User: The target is outer membrane protein H from Snodgrassella.

Target sequence: MFKKIVLTFAATLLSCTLAWAESIQKLGFIDTSRVYQQSIQAQSIQKDLDKEFAPRQKKLQVMQTEGLKLKEAIESGKIPVTEREAKIKQMLQMDQQYKEAAAELAEEYNLRRNEEFASLQQNANKVIIDMARKEGYDLIIQDAIFVNSKFDITDAVIKALNAQKQ

Starting minibinder: SSEAEKRRILETAEQLYLQSREQFQRVLRKLEEAAANGLPGAENIMQFLRNLIQSMEDMLEFLRRELA

Predicted complex (target, then binder):
């Protein structure tokens, strides 16, 4: 009598577990850090930003070098005592101009970097959505403590994103 | 006097350097956090900021010696 009830309960539990498995039939996982590190577009962001900001960084380096030369002349004792206060004031004025220009550069670099990564995110989302529709994914996730590697589609996404060289 | 004016200039500069160093350290931390989250493209600017912060430390050391 108990054996028949146990078998019925076990069959019911098994049916429930199978129904849950069938509600999500194709799952994908994407490691977005790998997309941002390994895509051609992501790797070109640093090169493009470096090229964009290189002239201003060079100008700042020249300003810093001139300030350092003046600081070393002051420290070496080669500046006459009667001129020392004026040279220190000159050095501090040069450094204030340098700090202001450096602050502007850092803020603009951060803005441009955020713009470039927003563009990458938009392109990646388009590729992911197109892939999900074409290949029949029910769910794609991007943040998990643990995912079995058989669900990992990161390399396929990177490959598809890199193929956008058209 | 000349000595009082010199000390005032140096003390003002020291305070500005302390404030500016904190500003640049905050910008550097934001970029380092973004890099730790997998957003590349900042290594050269981060190195520029590290060098900038080091030069400000050197300038602070100079100013403190002048005030001593």
């Amino acid at each position: 009598m108990f054996k028949k009830i146990v078998l019925t309960f076990a069959a019911t539990l098994l049916s429930c577990t199978l129904a849950w498995a069938e509600s999500i039939q194709k799952l994908g996982f994407i490691d977005t850090s790998r997309v941002y590190q390994q895509s051609i577009q992501a790797q070109s962001i640093q090169k493009d930003l470096d090229k964009e900001f290189a002239p201003r960084q060079k100008k700042l380096q020249v300003m810093q070098t001139e300030g350092l030369k003046l600081k070393e002349a002051i420290e070496s004792g080669k500046i006459p005592v009667t001129e020392r206060e004026a040279k220190i004031k000159q050095m501090l004025q040069m450094d204030q101009q340098y700090k202001e220009a450096a602050a502007e550069l850092a803020e603009e670099y951060n803005l441009r970097r955020n713009e470039e990564f927003a563009s990458l995110q938009q392109n990646a989302n388009k590729v992911i959505i197109d892939m999900a529709r074409k290949e029949g994914y029910d769910l794609i996730i991007q943040d998990a403590i643990f995912v079995n590697s058989k669900f990992d589609i990161t390399d396929a996404v990177i490959k598809a994103l890199n193929a956008q060289k058209q | 006097s000349s000595e009082a004016e010199k000390r005032r200039i140096l003390e003002t500069a020291e305070q500005l350097y302390l404030q500016s160093r904190e500003q640049f350290q905050r910008v550097l931390r934001k970029l380092e956090e973004a890099a730790a989250n997998g957003l590349p493209g900042a290594e050269n600017i981060m190195q520029f900021l590290r060098n900038l912060i080091q030069s400000m430390e050197d300038m602070l050391e100079f100013l403190r010696r002048e005030l001593a």

All structures and binding effects here are computed predictions, not experimental measurements. Should I expect Gly41Ile to boost binding?

Expert: No, expect essentially no change. Gly41 sits in the loop between the binder's two helices, where its backbone hydrogen-bonds to target Tyr109. Isoleucine instead makes a backbone hydrogen bond to target Gln46 and rests against target Arg113, while binder Ala42 takes over the bond to Tyr109. Binder Leu39 and Asn44 lose hydrogen bonds, so the gains and losses may cancel. The starting design remains the parent, the design on which each new variant is built and against which it is judged.

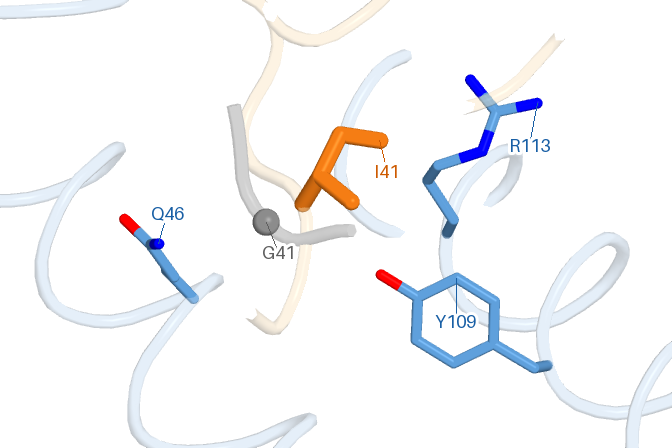
Gly41Ile with target Gln46, Tyr109 and Arg113, showing the old side chain in gray, the new one in orange and target residues in blue. Dashes in these pictures mark polar contacts in a single prediction; the text follows the consensus of the predictions, so the two can differ.

User: Rate Ala35Leu for its effect on binding.

Expert: Neutral, most likely. Ala35, in the binder's first helix, only grazes target Arg113, and leucine finds no lasting partner. Binder Pro40 gains contact with target Gln37, but the extra hydrophobic bulk itself seems to go unused. The parent keeps alanine.

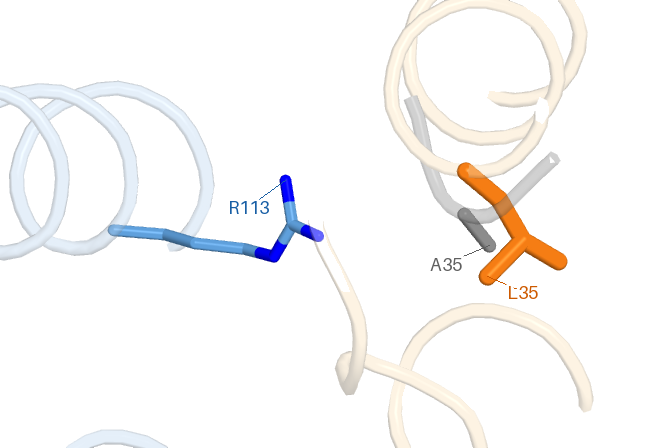
Ala35Leu with target Arg113.

User: Tag the Asn44Asp variant as better, worse or a tie.

Expert: A predicted tie. Asn44, in the binder's second helix, lies against target Asp50 and hydrogen-bonds to it. Aspartate lacks the amide donor and shares that partner's negative charge, which may be why it keeps no stable contact. Binder Phe24 and Phe48 also lose some packing. These interactions appear dispensable, and the parent is unchanged.

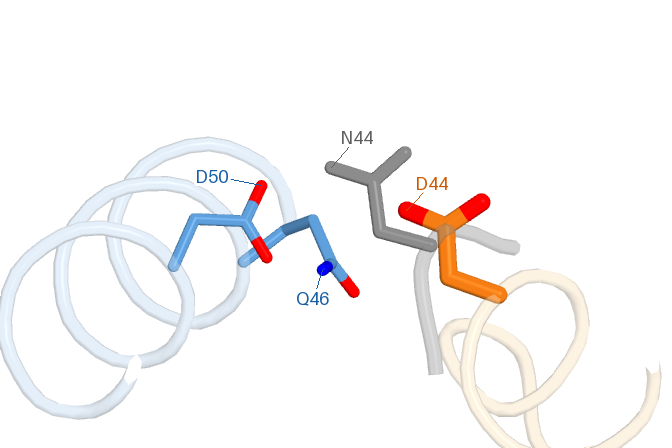
Asn44Asp with target Gln46 and Asp50.

User: Does Phe62Glu strengthen how the binder holds onto the target?

Expert: No, predicted binding gets far weaker. In the parent, this second-helix ring nestles against target Lys71, Ile74, Glu75 and Met91. The variant cannot be placed reliably on the target, so its contacts are unknown. A reasonable inference is that glutamate removes important nonpolar packing while bringing a negative charge close to Glu75. Phenylalanine stays.

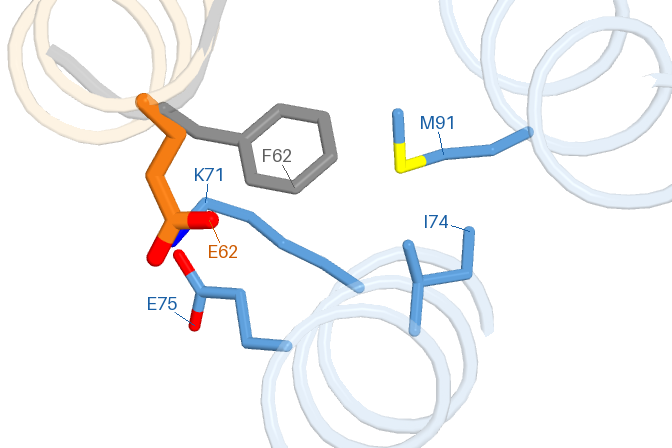
Phe62Glu laid onto the parent's pose, with target Lys71, Ile74, Glu75 and Met91.

User: Should I expect Leu16Lys to boost binding?

Expert: Yes, a boost is likely. Leu16, in the binder's first helix, only brushes target Lys99, and lysine is similarly peripheral beside target Gln96. Elsewhere, binder Met59 gains packing against target Asp95, while binder Ser2 loses its hydrogen bond to target Glu85. The contacts do not clearly explain the gain, though a polar residue may suit this edge better than a hydrophobic one. This variant becomes the parent.

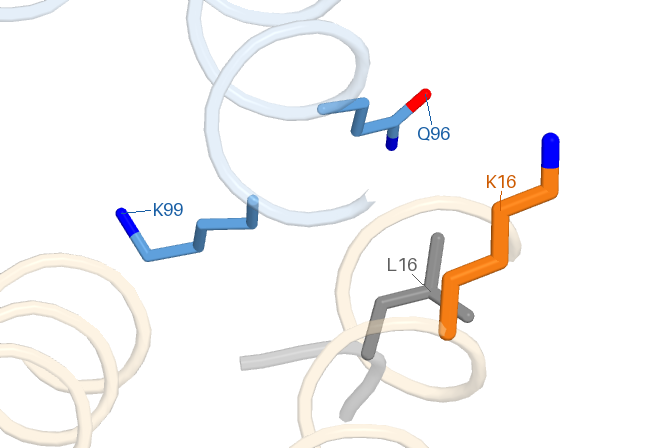
Leu16Lys with target Gln96 and Lys99.

User: How would you rate Gly38Tyr?

Expert: Neutral, most likely. This loop glycine skims target Ser33, Tyr36 and Gln37. Tyrosine settles against Ser33, but binder Ala42 loses its packing against target Arg113. A small polar partner probably offers a large ring little surface to bury. The mutation is not kept.

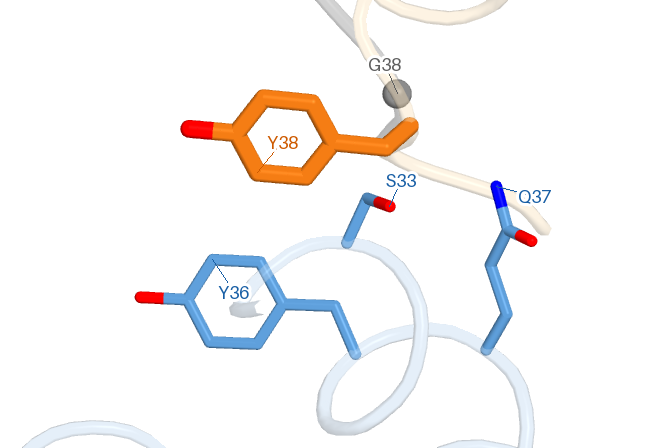
Gly38Tyr with target Ser33, Tyr36 and Gln37.

User: Is the Ser2Asn variant better, worse or a tie?

Expert: A tie, by the predictions. Ser2, at the start of the binder's first helix, has only a glancing contact with target Glu85 in this parent, and asparagine has no persistent partner. Exchanging small polar residues here seems to matter little, so serine stays.

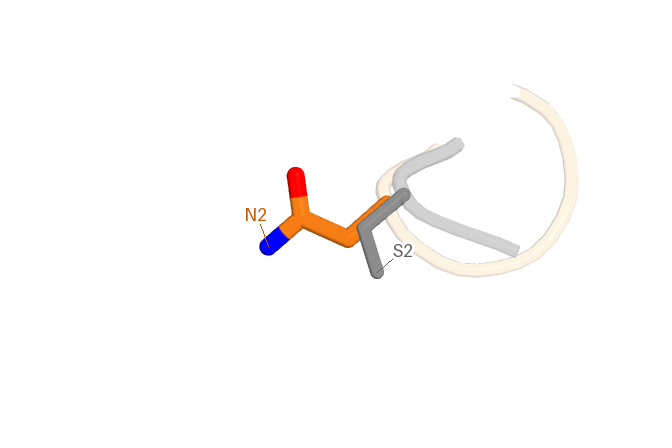
Ser2Asn, with no target residue close enough to be drawn.

User: Does Gln23Arg strengthen the binder's hold?

Expert: Yes, it strengthens predicted binding by a large margin. Gln23, in the binder's first helix, hydrogen-bonds to target Glu107. Arginine makes a salt bridge there and packs against both Glu107 and target Ala103. Its length and positive tip plausibly suit this acidic stretch of helix. Further away, binder Ile9 gains contact with target Glu85, and binder Glu5 pairs with target Lys89, although it also approaches the like-charged Glu85. Gln23Arg joins Leu16Lys in the parent.

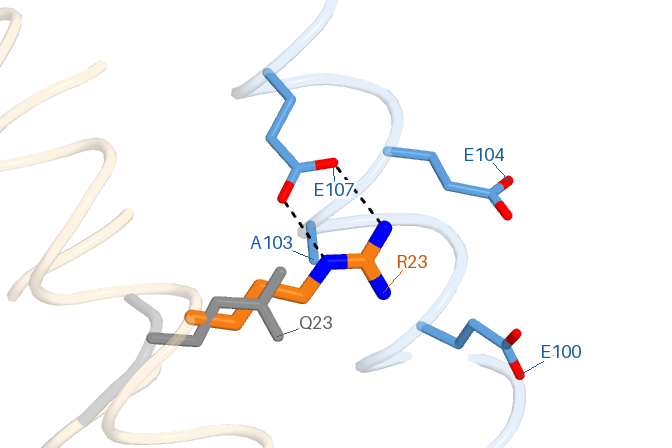
Gln23Arg with target Glu100, Ala103, Glu104 and Glu107.

User: Should I expect a boost from Leu49Arg?

Expert: No, expect a decline. Leu49, in the binder's second helix, sits against target Ala106. Arginine trades that nonpolar contact for a salt bridge to target Glu107, while binder Arg23 loses its own bridge to Glu107 and its packing against target Ala103. The arginines appear to compete for the same partner, and new contacts from binder Tyr17 and Ser20 do not compensate. The parent keeps leucine.

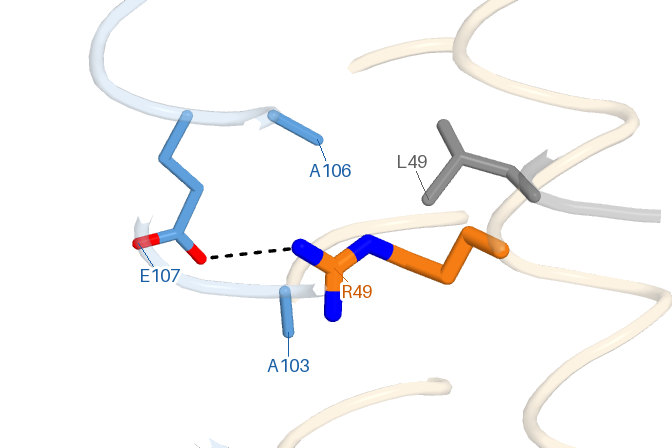
Leu49Arg with target Ala103, Ala106 and Glu107.

User: Rate Tyr17Ile as a modification to the binder.

Expert: Harmful, most likely. This first-helix tyrosine lies across target Leu92, Asp95 and Lys99 and hydrogen-bonds to Asp95. Isoleucine, shorter and without a hydroxyl, hardly reaches Asp95. Contacts also shuffle near the binder's N-terminus, and binder Phe62 picks up target Ile88, but losing the ring's broad packing and hydrogen bond is the likelier cause. Tyrosine stays.

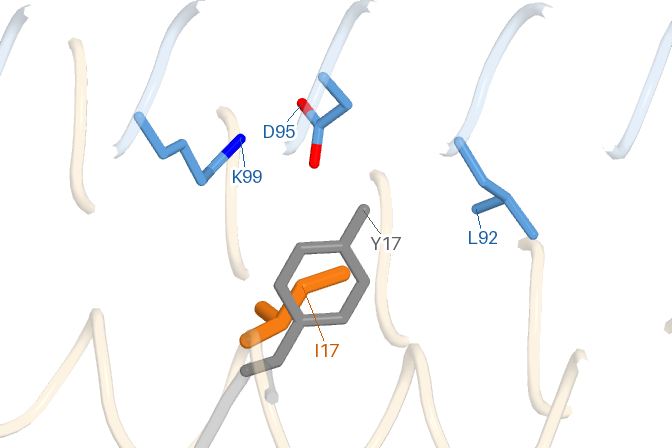
Tyr17Ile with target Leu92, Asp95 and Lys99.

User: Tag the Ser1Lys variant: better, worse or tie.

Expert: A predicted tie. The binder's first residue hydrogen-bonds to target Glu85 as serine, whereas lysine forms no lasting contact despite its complementary charge. Binder Lys16 gains a hydrogen bond to target Gln96, and binder Leu39 and Met59 lose some packing. The chain end may be too mobile to hold a salt bridge. The parent is unchanged.

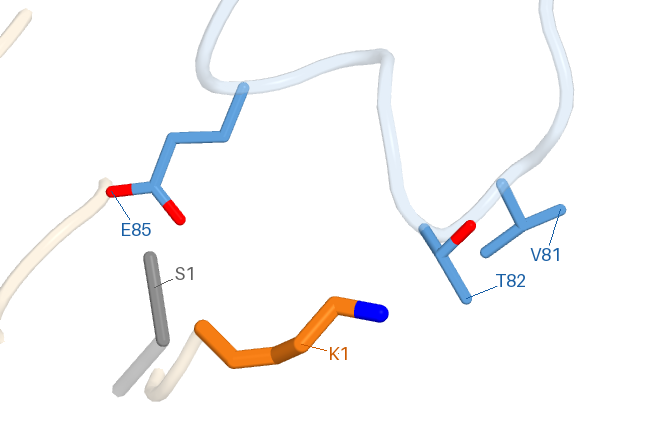
Ser1Lys with target Val81, Thr82 and Glu85.

User: Does Arg23Lys tighten the binder's grip on the target?

Expert: No, modelled binding gets weaker. Lysine keeps the positive charge and forms a salt bridge with target Glu100, but gives up arginine's bridge to target Glu107 and its packing against Ala103 and Glu107. Binder Ile9 and Leu39 lose packing too, while binder Tyr17 gains some. Charge alone seems insufficient here, and arginine's longer reach and broad guanidinium group probably matter. The parent retains Arg23.

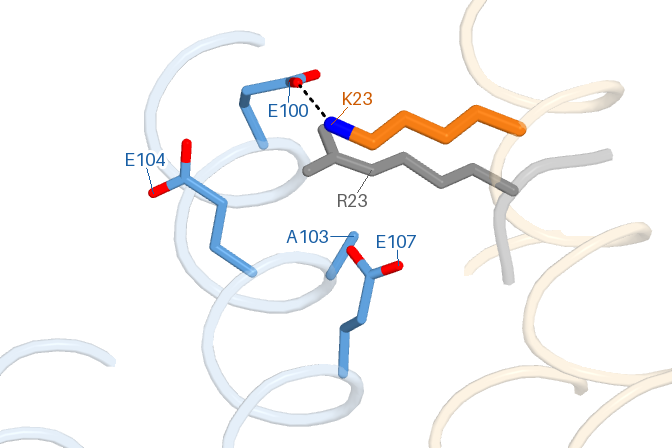
Arg23Lys with target Glu100, Ala103, Glu104 and Glu107.

User: Should I expect Leu49Ile to improve binding?

Expert: No, expect about the same. Isoleucine rests against target Ala106 just as leucine does, and the other contacts hold. Set beside the arginine variant, this suggests that the position suits a medium-sized hydrophobic side chain, with either branching pattern. Leucine stays in the parent.

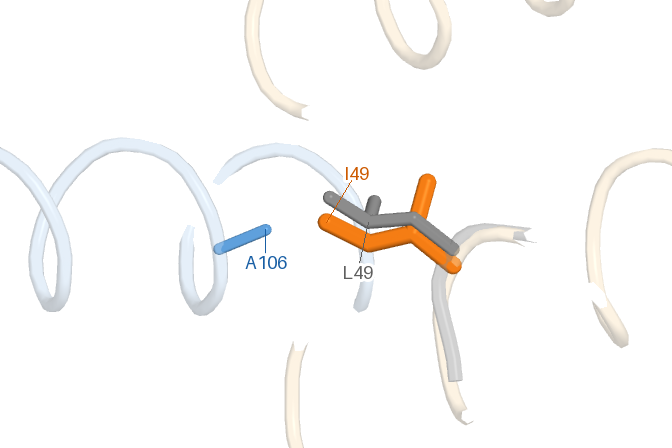
Leu49Ile with target Ala106.

User: What is your rating of Ala42Gln?

Expert: Harmful, most likely. Ala42, at the start of the binder's second helix, makes only light contact with target Arg113, and glutamine packs against it more fully. Binder Leu31 and Phe62 also gain packing, but binder Glu5 loses its salt bridge to target Lys89 and binder Ile9 leaves target Glu85. These contacts give no clear explanation, though a larger residue beside the loop might shift how the binder sits. Alanine is retained.

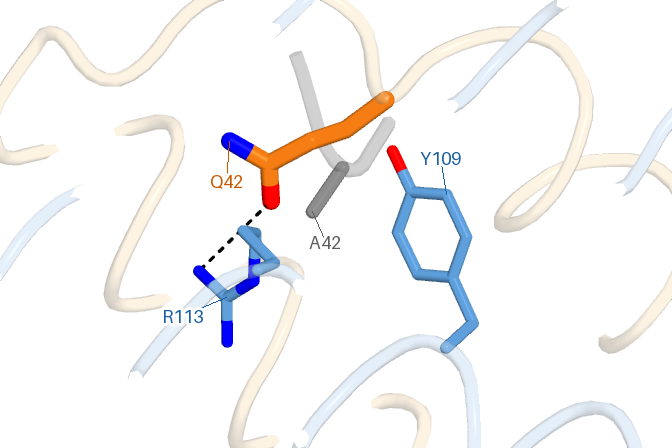
Ala42Gln with target Tyr109 and Arg113.

User: Better, worse or tie for the Gly41Glu variant?

Expert: A tie is predicted. Glutamate gives up glycine's backbone hydrogen bond to target Tyr109 and only grazes target Arg113. Binder Leu39 loses its hold on Arg113, but binder Ala42 packs there instead, and the backbone of binder Gly38 bonds to target Ser33. As with isoleucine at this position, the loop seems to find an equivalent set of contacts. The parent keeps glycine.

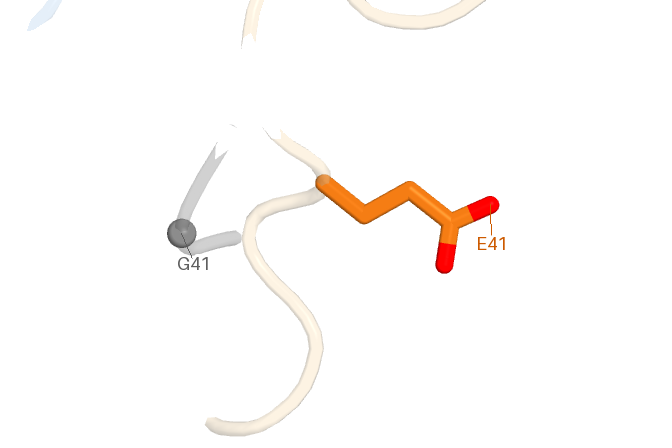
Gly41Glu with the parent laid onto the variant's pose and no target residue near enough to be drawn.

User: Does Ser1His strengthen how the binder holds on?

Expert: No, predicted binding stays roughly where it was. Histidine loses serine's hydrogen bond to target Glu85 and finds no replacement. Together with the lysine variant, this suggests that the terminal bond contributes little. The mutation is not carried forward.

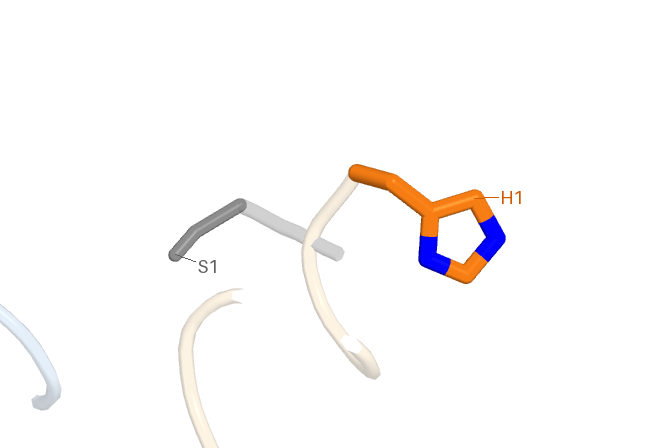
Ser1His with the parent laid onto the variant's pose and no target residue within drawing range.

User: Should I expect Met56Thr to boost binding?

Expert: Yes, a boost is likely. Met56, in the binder's second helix, presses against target Lys99, which the smaller threonine scarcely reaches. New packing appears elsewhere, with binder Lys6, Tyr17 and Leu31 meeting target Glu85, Gln96 and Tyr109, respectively. Binder Glu5 moves away from the like-charged Glu85 but loses its bridge to target Lys89, and binder Ile9 loses its packing against Glu85. Removing bulk may let the helices settle more favorably, though the contacts do not establish that. Met56Thr is added to the parent.

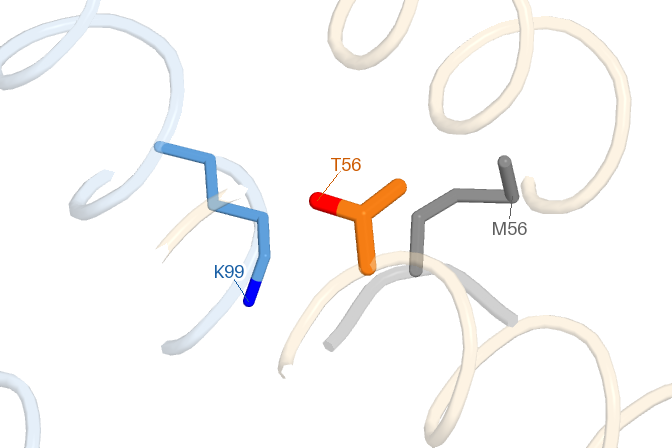
Met56Thr with target Lys99.

User: Rate Lys16Ser for its effect on binding.

Expert: Neutral, most likely. In this parent, binder Lys16 lies against target Gln96, while serine only brushes it. Since a short, uncharged residue does about as well, the earlier gain at this position may owe more to removing leucine than to adding a positive charge. Lysine stays.

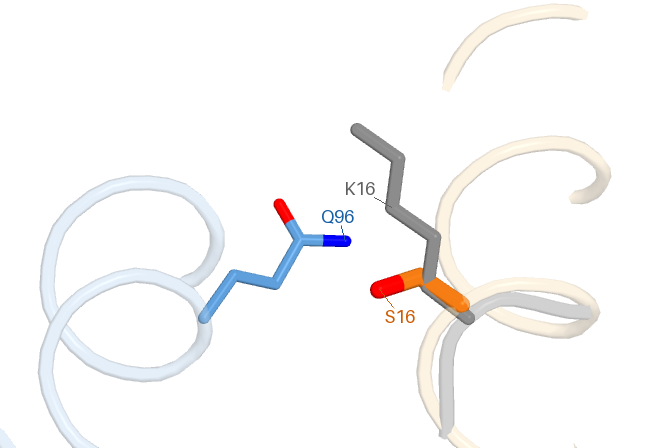
Lys16Ser with target Gln96.

User: Which design comes out best overall?

Expert: The variant with Leu16Lys + Gln23Arg + Met56Thr. It is predicted to bind far better than the starting design, and its interface is modelled with confidence.

Its sequence: SSEAEKRRILETAEQKYLQSRERFQRVLRKLEEAAANGLPGAENIMQFLRNLIQSTEDMLEFLRRELA

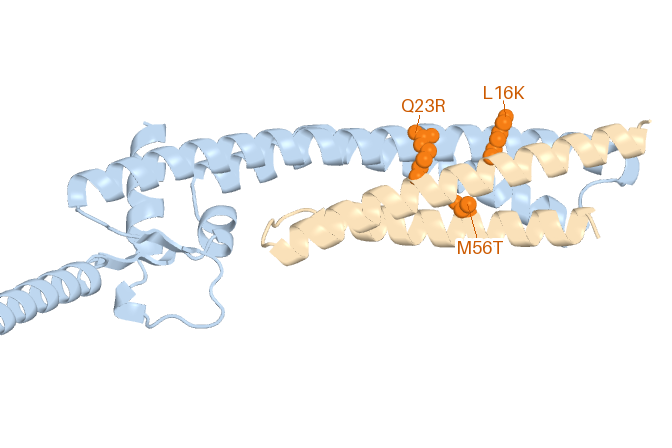
The whole final complex, with the target in pale blue, the binder in pale orange and the side chains of Leu16Lys + Gln23Arg + Met56Thr as orange spheres.

User: What does this target want from a binder?

Expert: The predictions favor a pair of helices with aromatic anchors and a well-placed positive charge. Binder position 23 favors arginine over glutamine or lysine, and in the best design it bridges target Glu100 and Glu107 while covering Ala103. Position 17 favors tyrosine, which spans target Leu92, Asp95, Gln96 and Lys99 and hydrogen-bonds to Asp95. Position 62 favors phenylalanine against target Ile74, Glu75, Ile88 and Met91, and position 49 suits leucine or isoleucine over target Ala106.

Around those anchors, the models prefer a polar residue at binder position 16, threonine over methionine at 56 and alanine over glutamine at 42. Binder Phe24, Leu39, Pro40, Ile45, Phe48, Leu52 and Met59 supply further packing, and binder Arg65 and Glu66 pair with target Glu75 and Arg84, although no variant tests their importance. The substitutions at binder positions 1, 2, 35, 38, 41 and 44 make little predicted difference.

The predictions argue against swapping the hydrophobic residues at binder positions 49 and 62 for charged ones, giving up the ring at 17, adding bulk at 42, or treating lysine as a stand-in for arginine at 23.